# Design review: a minibinder for FliW

The target is the flagellar assembly factor FliW from Thermobacillus.

Target sequence: MKMETTRFGELEIGGEDIYTFPDGIPGFEQDKRFALVGLEGLDGIACLQCVDRGELSFIVVNPFVFFPDYEFQLPDADAGRLEAEDPGDLSVWAIVTIKDRLETATANLVAPVVLNLRKKLGKQVILVASRLGTRHALFPATKGV

Starting binder sequence: RRVRLRKDSPSARAFLAFLLELLAPAGMTRREGLEILLEIARRSPRAEYQSRENGRIVFRRRR

Predicted complex (target, then binder):
């Protein structure tokens, strides 16, 4: 399909590119279909684009590129919801937030987005027992961070 | 899979411009921003490791 988007202008999205989020994303529970959009050759950063609303998208990063000590265990309920079988079918992304200034971009490490690449399912997983936060600096400033 | 934007497309240029703005806080030059994006690209194939431990799936950084 072709669609107009705020971030990219016109995109062409095939049915095989669409992930179903049965629960949507927190705050956007009615938005259940997303595509992962990226630049050729730059696999660690992408955009999670709602395919039903061109203005709704999330910048996502591979959190393991930016946070070497990041790790988590997928909760059983979320593994079930994602229909997870083979760990190799899963992909992990962290949503990036830009506050009032672009240089203050942060990643949400307590609520990763997990995709099942085989089943074409997605879910934002909330790591309830984690001591991680929602605002981890992607680019630690030299000062004041 | 993912939608892969061709390097010479208007959509790719728009996204790249946005990423450079995101990655260049405090007045970082365009060249410095591009070098960061290249480093991210270099690291991404090695970045994550998935395994099954005690019946659960665990994600961590590949060393």
């Amino acid at each position: 399909m072709k669609m107009e988007t705020t971030r990219f202008g016109e995109l062409e999205i095939g049915g095989e590119d669409i992930y179903t989020f049965p629960d949507g994303i927190p705050g956007f529970e009615q938005d259940k279909r997303f595509a992962l959009v990226g630049l050729e050759g730059l696999d660690g950063i992408a955009c999670l684009q709602c395919v039903d609303r061109g203005e709704l998208s999330f910048i996502v990063v591979n959190p393991f590129v930016f946070f070497p000590d990041y790790e988590f265990q997928l909760p059983d309920a979320d593994a079930g919801r994602l229909e997870a079988e083979d760990p190799g079918d899963l992909s992990v992304w962290a949503i990036v937030t830009i506050k009032d200034r672009l240089e203050t971009a942060t990643a949400n490490l307590v609520a990763p987005v997990v995709l099942n690449l085989r089943k074409k399912l997605g879910k934002q997983v909330i790591l309830v027992a984690s001591r991680l936060g929602t605002r981890h600096a992607l680019f630690p400033a030299t000062k004041g961070v | 899979r993912r939608v892969r934007l061709r390097k010479d497309s208007p959509s790719a240029r728009a996204f790249l411009a946005f990423l450079l703005e995101l990655l260049a806080p405090a007045g970082m030059t365009r060249r410095e921003g591009l070098e960061i994006l290249l480093e991210i690209a270099r690291r991404s194939p090695r970045a994550e490791y998935q395994s099954r431990e005690n019946g659960r799936i665990v994600f961590r950084r590949r060393r």

All structures and binding effects described here are computed predictions that only experiments could confirm.

## 1. Pro25 to Arg

Changing binder Pro25 to Arg improves the modelled interface over the starting design. The proline, in helix 1, only grazes target Glu103, and the arginine makes similarly faint contact with target Ile98 and Arg101. Elsewhere, binder Lys7 meets target Glu40 and binder Met28 meets target Phe139. The benefit may be indirect, with removal of the proline letting the helix end settle. This design becomes the baseline.

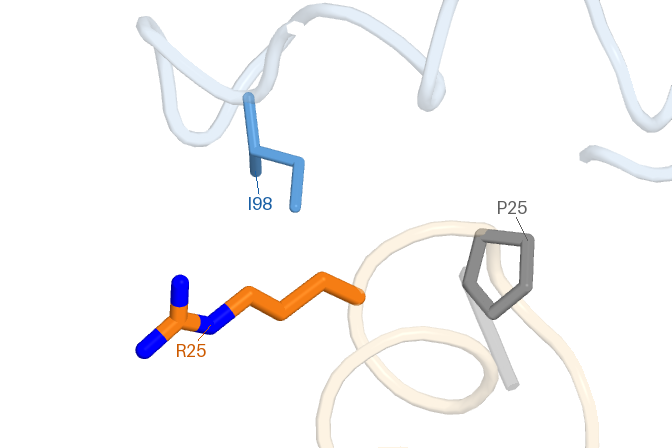
Pro25 to Arg near target Ile98, with the old side chain gray, the new one orange and the target blue. Each close-up shows one of several predicted models, with close polar atoms joined by dashes; the text follows the consensus of the predictions, so the two can differ.

## 2. Lys7 to Leu

With Lys7 to Leu, the modelled interface is essentially unchanged. The binder's loop lysine rests against target Glu40, while leucine only brushes target Leu39 and Glu40. The lysine contact therefore seems to contribute little, and the baseline keeps Lys7.

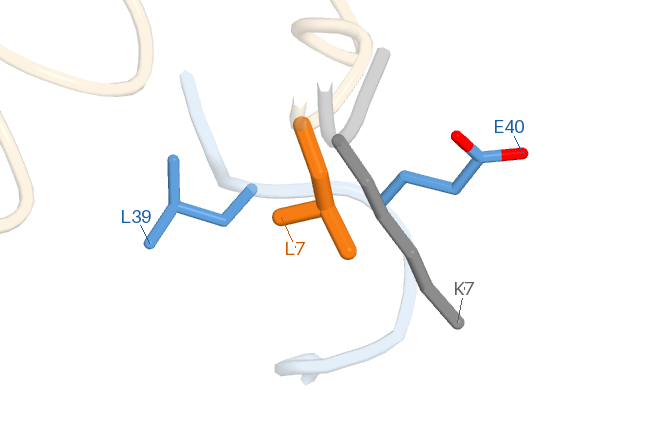
Lys7 to Leu beside target Leu39 and Glu40.

## 3. Leu5 to Tyr, Arg6 to Asn, Phe18 to Leu

Combining Leu5 to Tyr, Arg6 to Asn and Phe18 to Leu makes the modelled interface deteriorate sharply, and the binder cannot be placed reliably. In the baseline, Leu5 of strand 1 fits against target Phe8, Val37, Gly38 and Leu39. Binder Arg6 skims target Glu40, and binder Phe18 covers target Arg7 and Ile59. Tyrosine may be too large for the Leu5 site, but its effect is not isolated. The baseline stands.

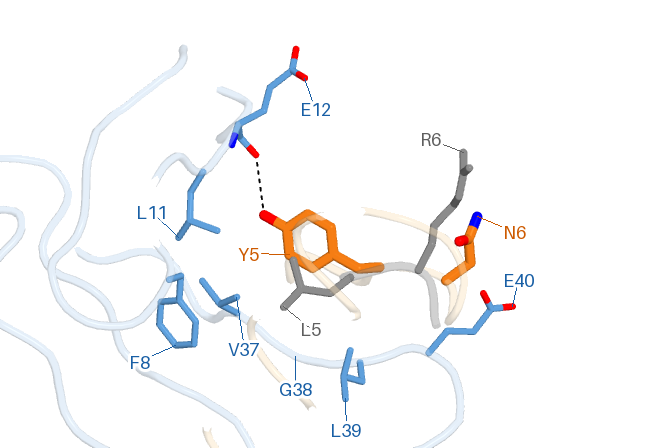
Leu5 to Tyr and Arg6 to Asn, with target Phe8, Val37, Leu39 and Glu40.

## 4. Arg1 to Thr, Arg2 to Leu, Leu16 to Val, Phe18 to Ile

This design joins Arg1 to Thr, Arg2 to Leu, Leu16 to Val and Phe18 to Ile, and the modelled interface deteriorates. At the binder's N-terminus, Thr1 trades a backbone hydrogen bond to target Tyr19 for contact with Leu117. Binder Leu2 keeps target Leu36 but loses Trp93 and a hydrogen bond to Asp43. Both helix 1 replacements keep their partners, yet nearby binder Phe15 loses target Arg7 and Cys47, perhaps because beta-branched side chains disturb the helix. None is kept.

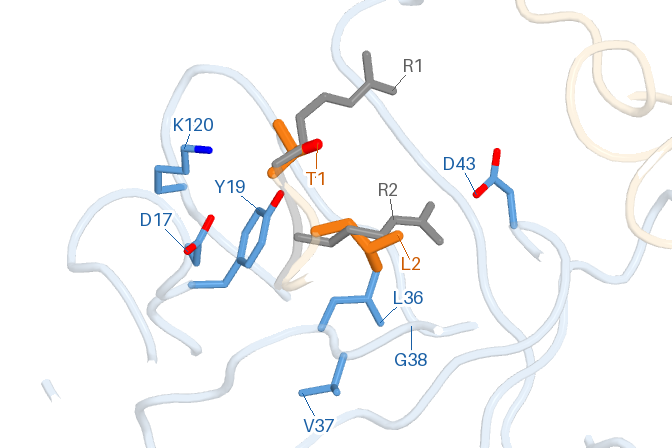
Arg1 to Thr and Arg2 to Leu near target Tyr19, Leu36 and Asp43.

## 5. Ala14 to Arg, Glu48 to Met, Arg56 to Lys

Together, Ala14 to Arg, Glu48 to Met and Arg56 to Lys improve the modelled interface. Where alanine in helix 1 hardly reaches the target, Arg14 hydrogen-bonds to the target Thr6 backbone and lies along Arg7, Phe8 and Gly9. In strand 2, Met48 keeps target Phe64 and adds Val92, a nonpolar patch that plausibly suits methionine better than glutamate. In strand 3, Lys56 preserves the salt bridge to target Asp76 but drops a hydrogen bond to Gln73. All three enter the baseline, their separate contributions unknown.

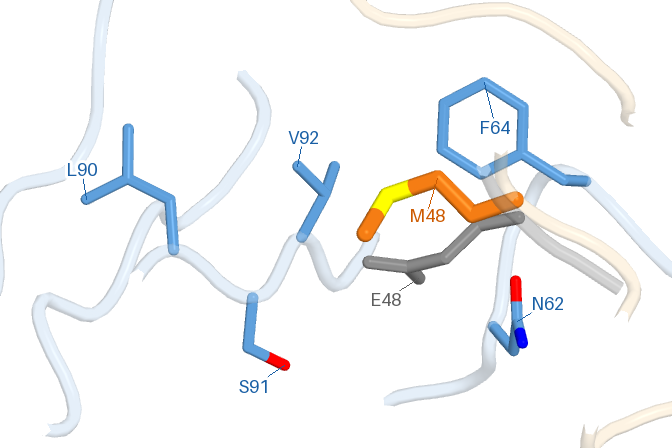
Glu48 to Met with target Phe64, Leu90 and Val92.

## 6. Leu22 to Tyr

Under the single substitution Leu22 to Tyr, the modelled interface deteriorates. This helix 1 position keeps target Ile98 and adds Ala105, but binder Leu37 loses target Leu42. The larger ring may shift how the helices sit, so that a local gain costs contact elsewhere. Leu22 stays.

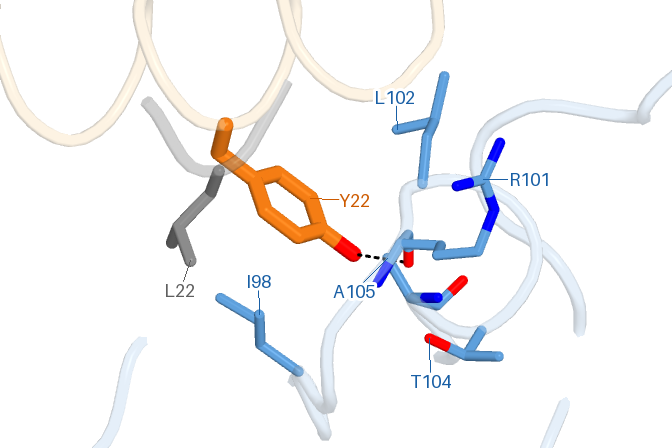
Leu22 to Tyr among target Ile98, Arg101 and Ala105.

## 7. Leu22 to Asp, Ala41 to Leu, Arg52 to His

With Leu22 to Asp, Ala41 to Leu and Arg52 to His, the modelled interface deteriorates severely, leaving no dependable binding arrangement. In the baseline, these positions respectively contact target Ile98, contact Leu42 and hydrogen-bond to the Glu85 backbone. A charge beside isoleucine, crowding at helix 2 or histidine's shorter reach from strand 2 could each contribute. All three are dropped.

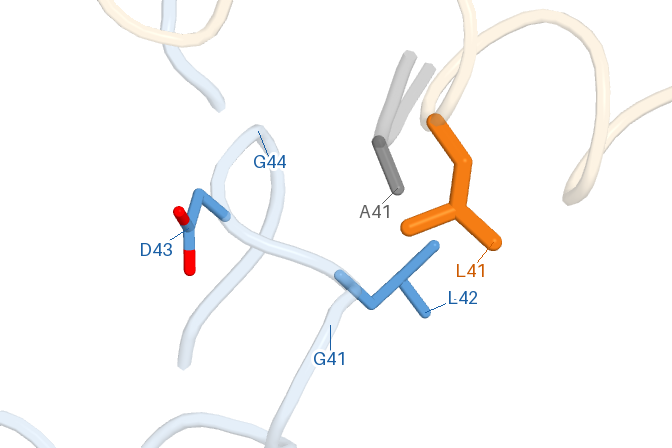
Ala41 to Leu beside the target loop from Gly41 through Gly44.

## 8. Val3 to Ile, Phe15 to Leu

Pairing Val3 to Ile with Phe15 to Leu makes the modelled interface deteriorate. Binder Ile3 preserves strand 1's backbone bonds to target Leu36 and Gly38 and adds contact with Ile13. In helix 1, Leu15 keeps target Phe8 and Leu39 and gains Gly38, but gives up Arg7, Ala46, Cys47 and Ile59. Losing the broad aromatic ring is the likelier cause. The baseline is unchanged.

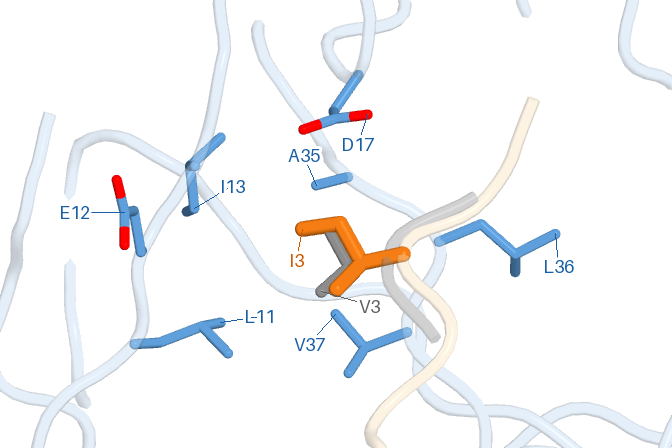
Val3 to Ile with target Ile13, Asp17, Leu36 and Val37.

## 9. Arg2 to His, Val3 to Ile, Phe18 to Glu, Arg43 to Ile

When Arg2 to His, Val3 to Ile, Phe18 to Glu and Arg43 to Ile come together, the modelled interface improves. Binder Glu18 replaces ring contacts on target Arg7 and Ile59 with a salt bridge to Arg7, a plausible gain from complementary charge. Binder Ile3 again reaches target Ile13, this time with the binder's Phe15 in place. Binder His2 keeps target Leu36 but loses Trp93, and Ile43 in helix 2 stays against target Val65. No substitution can be credited alone, and all four join the baseline.

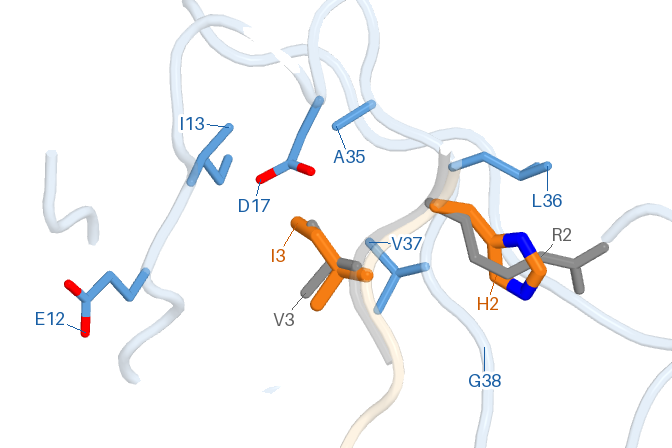
Val3 to Ile and Arg2 to His near target Ile13, Asp17, Leu36 and Val37.

## 10. Arg4 to Asn, Leu5 to Gln

After Arg4 to Asn and Leu5 to Gln, the modelled interface deteriorates markedly. Binder Asn4, replacing a loosely engaged arginine, hydrogen-bonds to target Asp17, and binder Gln5 bonds to target Asp43. However, position 5 loses target Phe8 and Val37 along with its backbone pairing to Gly38 and Glu40. The new polar bonds apparently cannot replace a strand seated by a hydrophobic side chain. Neither substitution is kept.

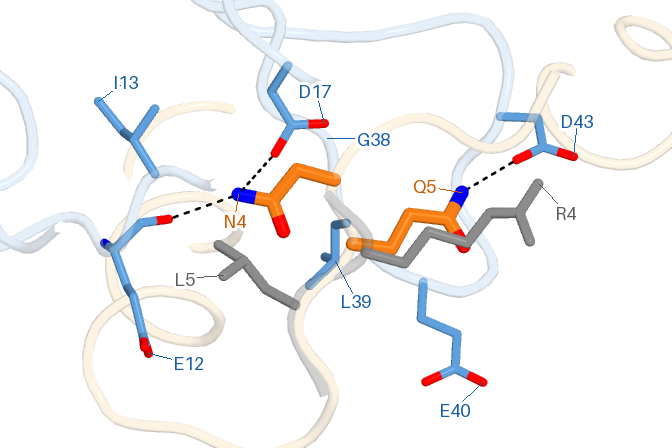
Leu5 to Gln and Arg4 to Asn with target Asp17, Gly38, Glu40 and Asp43.

## 11. Leu16 to Pro, Ala41 to Val

Leu16 to Pro with Ala41 to Val makes the modelled interface deteriorate greatly, and the binder's position becomes uncertain. In the baseline, binder Leu16 touches target Leu39, while binder Ala41 sits against target Leu42 and Asp43. Proline lacks the backbone hydrogen-bond donor a helix needs and probably disrupts helix 1, though valine could also crowd the target loop. The baseline holds.

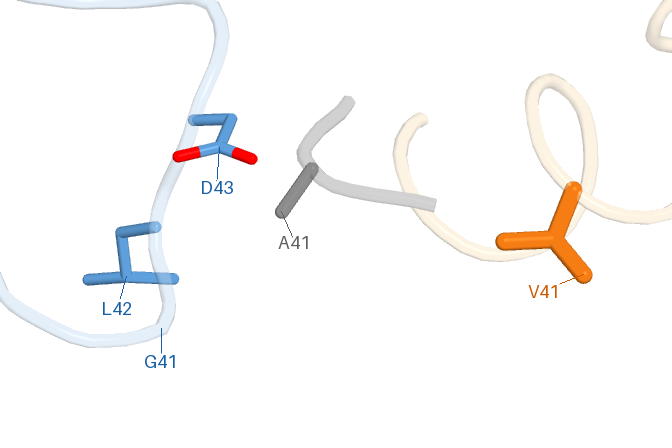
Ala41 to Val beside target Gly41, Leu42 and Asp43.

## 12. Leu19 to Phe

Changing only Leu19 to Phe makes the modelled interface deteriorate sharply. From helix 1, leucine contacts target Ile45, and the ring extends further to Ile59 and Val61. Meanwhile, binder Ser11 loses its hydrogen bond to target Glu10, and binder Arg1 and Leu38 lose target Leu117 and Leu42, respectively. The extra bulk may wedge the partners apart. Leu19 is retained.

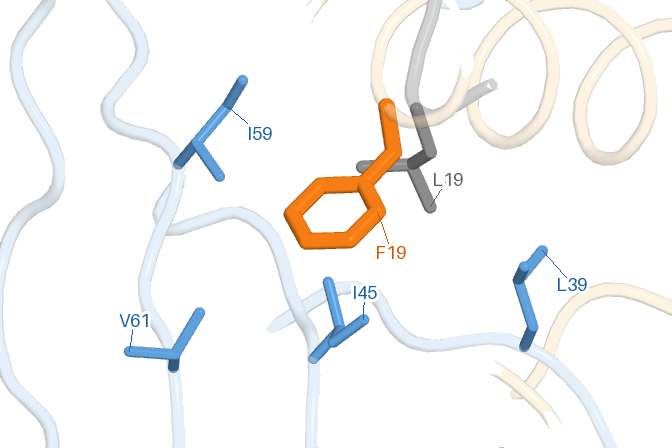
Leu19 to Phe among target Leu39, Ile45, Ile59 and Val61.

## 13. Ile40 to Glu, Pro45 to Ile, Arg60 to Lys, Arg61 to Gln

With Ile40 to Glu, Pro45 to Ile, Arg60 to Lys and Arg61 to Gln, the modelled interface deteriorates so far that no trustworthy complex emerges. In the baseline, Ile40 of helix 2 nestles among target Gly44, Ile45, Val65 and Phe66, probably a poor setting for a carboxylate. Binder Pro45 is peripheral, but binder Arg60 forms a salt bridge with target Glu71 and binder Arg61 bonds to the target Phe64 backbone, so strand 3 may suffer too. None carries forward.

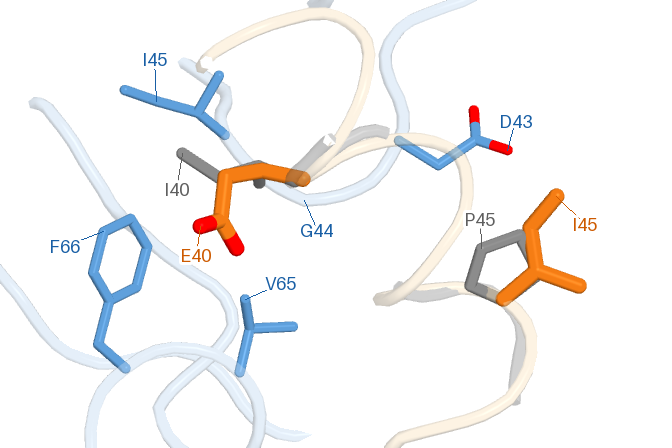
Ile40 to Glu and Pro45 to Ile near target Asp43, Ile45, Val65 and Phe66.

## 14. Ser11 to Trp, Ala26 to Leu

Introducing Ser11 to Trp and Ala26 to Leu into helix 1 makes the modelled interface deteriorate substantially. Serine hydrogen-bonds to the backbone of target Phe8 and Glu10, whereas tryptophan merely leans on Phe8. Binder Leu26 meets target Phe139 just as alanine does. The lost hydrogen bonds are thus the more evident explanation, though not a proven one. Both substitutions are discarded.

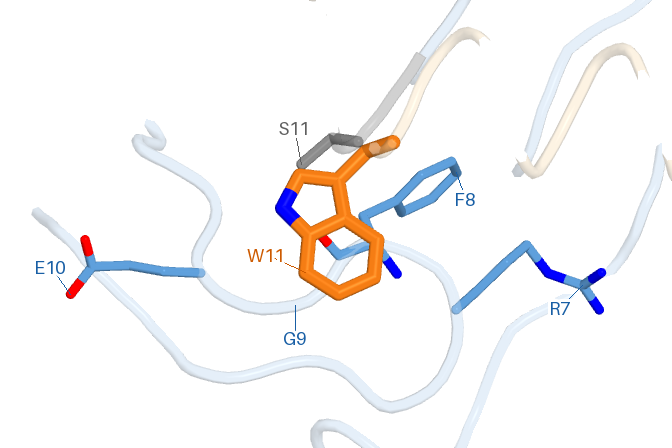
Ser11 to Trp beside target Arg7, Phe8, Gly9 and Glu10.

## 15. Ala47 to Met, Phe59 to Ile

This design carries Ala47 to Met and Phe59 to Ile, and its modelled interface deteriorates severely. The binder's loop alanine fits against target Phe64 and Val65, while methionine only skims Phe64. In strand 3, Ile59 keeps the backbone pairing with target Phe72 but loses Leu90. Both changes seem to loosen the fit around the same hydrophobic patch, and neither is adopted.

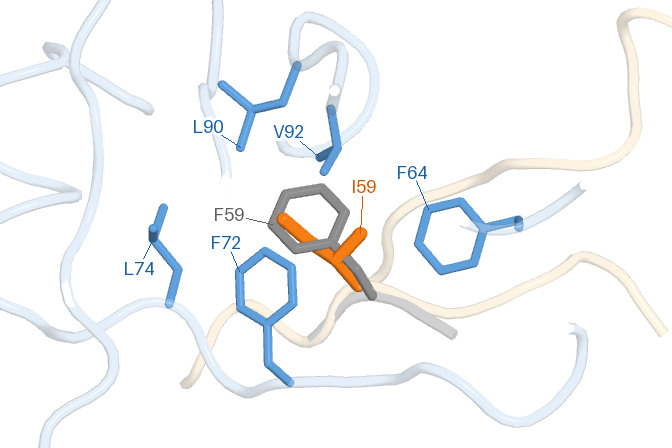
Phe59 to Ile with target Phe64, Phe72, Leu90 and Val92.

## 16. Ser44 to Ala, Pro45 to Ala, Ile57 to Gln

Given Ser44 to Ala, Pro45 to Ala and Ile57 to Gln, the modelled interface deteriorates drastically, with no credible placement of the binder. In the baseline, binder Ser44 hydrogen-bonds to target Asn62, and binder Pro45 scarcely meets target Asp43. Ile57 in strand 3 pairs its backbone with target Leu74 and sits among Leu74, Pro87 and Leu90. A polar amide probably suits that site poorly. The baseline remains.

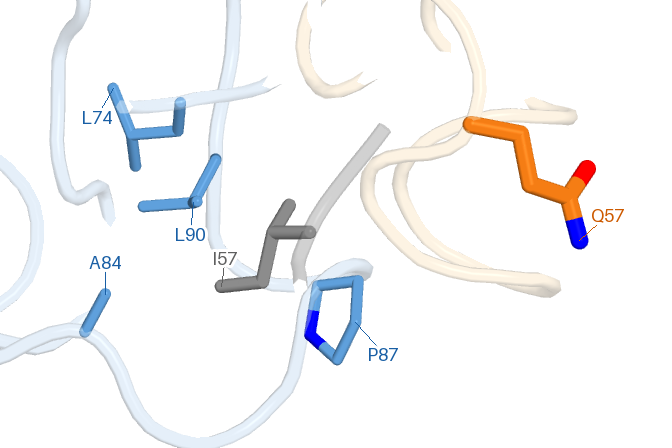
Ile57 to Gln among target Leu74, Ala84, Pro87 and Leu90.

## 17. Arg1 to Asn, Ser44 to Ala

Arg1 to Asn and Ser44 to Ala together improve the modelled interface. Binder Asn1 keeps target Leu117 but loses the bond to Tyr19. At the end of helix 2, Ala44 retains contact with target Asp43 and a backbone hydrogen bond to Asn62, giving up serine's side-chain bond. These contacts do not explain the gain. The result does suggest that Ala44 is not the main problem in design 16. Both substitutions enter the baseline.

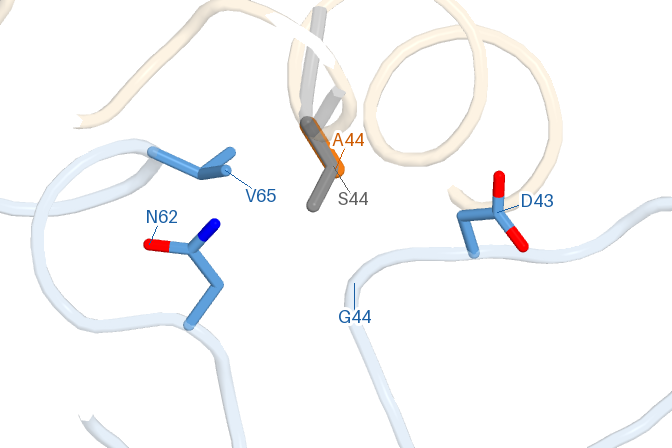
Ser44 to Ala with target Asp43, Gly44, Asn62 and Val65.

## 18. Leu16 to Val, Leu37 to Phe

With Leu16 to Val and Leu37 to Phe, the modelled interface deteriorates. Binder Val16 still touches target Leu39, and Phe37 in helix 2 firms up faint contacts with target Leu42 and Ile45. However, binder Ala44 loses its backbone bond to target Asn62. The ring may displace helix 2, or valine may weaken helix 1, as suspected in design 4. Neither is kept.

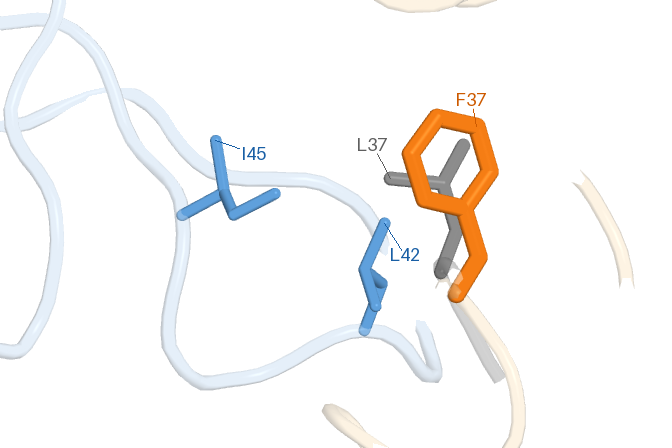
Leu37 to Phe beside target Leu42 and Ile45.

## The resulting binder

Design 17 is the best overall, with a confidently modelled interface that improves greatly on the start. It accumulates the substitutions of designs 1, 5, 9 and 17.

Final binder sequence: NHIRLRKDSPSARRFLAELLELLARAGMTRREGLEILLEIARIAPRAMYQSRENGKIVFRRRR

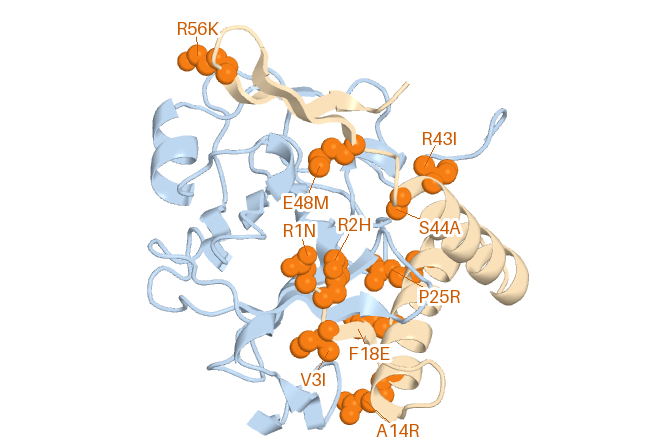
The final complex, with the target pale blue, the binder pale orange and side chains that differ from the start as orange spheres.

## What FliW wants from a binder

The predictions favor backbone pairing at both ends of the binder, supported by hydrophobic side chains. Binder Ile3 and Leu5 pair along target Leu36 through Glu40, with position 5 apparently needing an aliphatic residue. Binder Ile57 and aromatic Phe59 pair with target Leu74 and Phe72 and cover the patch around target Phe64 and Leu90.

Between these anchors, the favored binder has aromatic Phe15, leucines at 16, 19 and 22, nonpolar Ile40, and small residues at 41, 44 and 47. Its polar groups have specific partners: binder Ser11 and Arg14 bond to the backbone around target Phe8, while binder Glu18, Lys56 and Arg60 complement target Arg7, Asp76 and Glu71. Arginine is preferred over proline at binder position 25.

The predictions argue against aromatic bulk at binder positions 19 and 22, where added local contact comes with a poorer interface. Less directly, because the substitutions come in groups, they disfavor polar side chains at 5, 22, 40 and 57, proline or valine at 16, bulk at 11, 41 and 47, and removal of the rings at 15 and 59.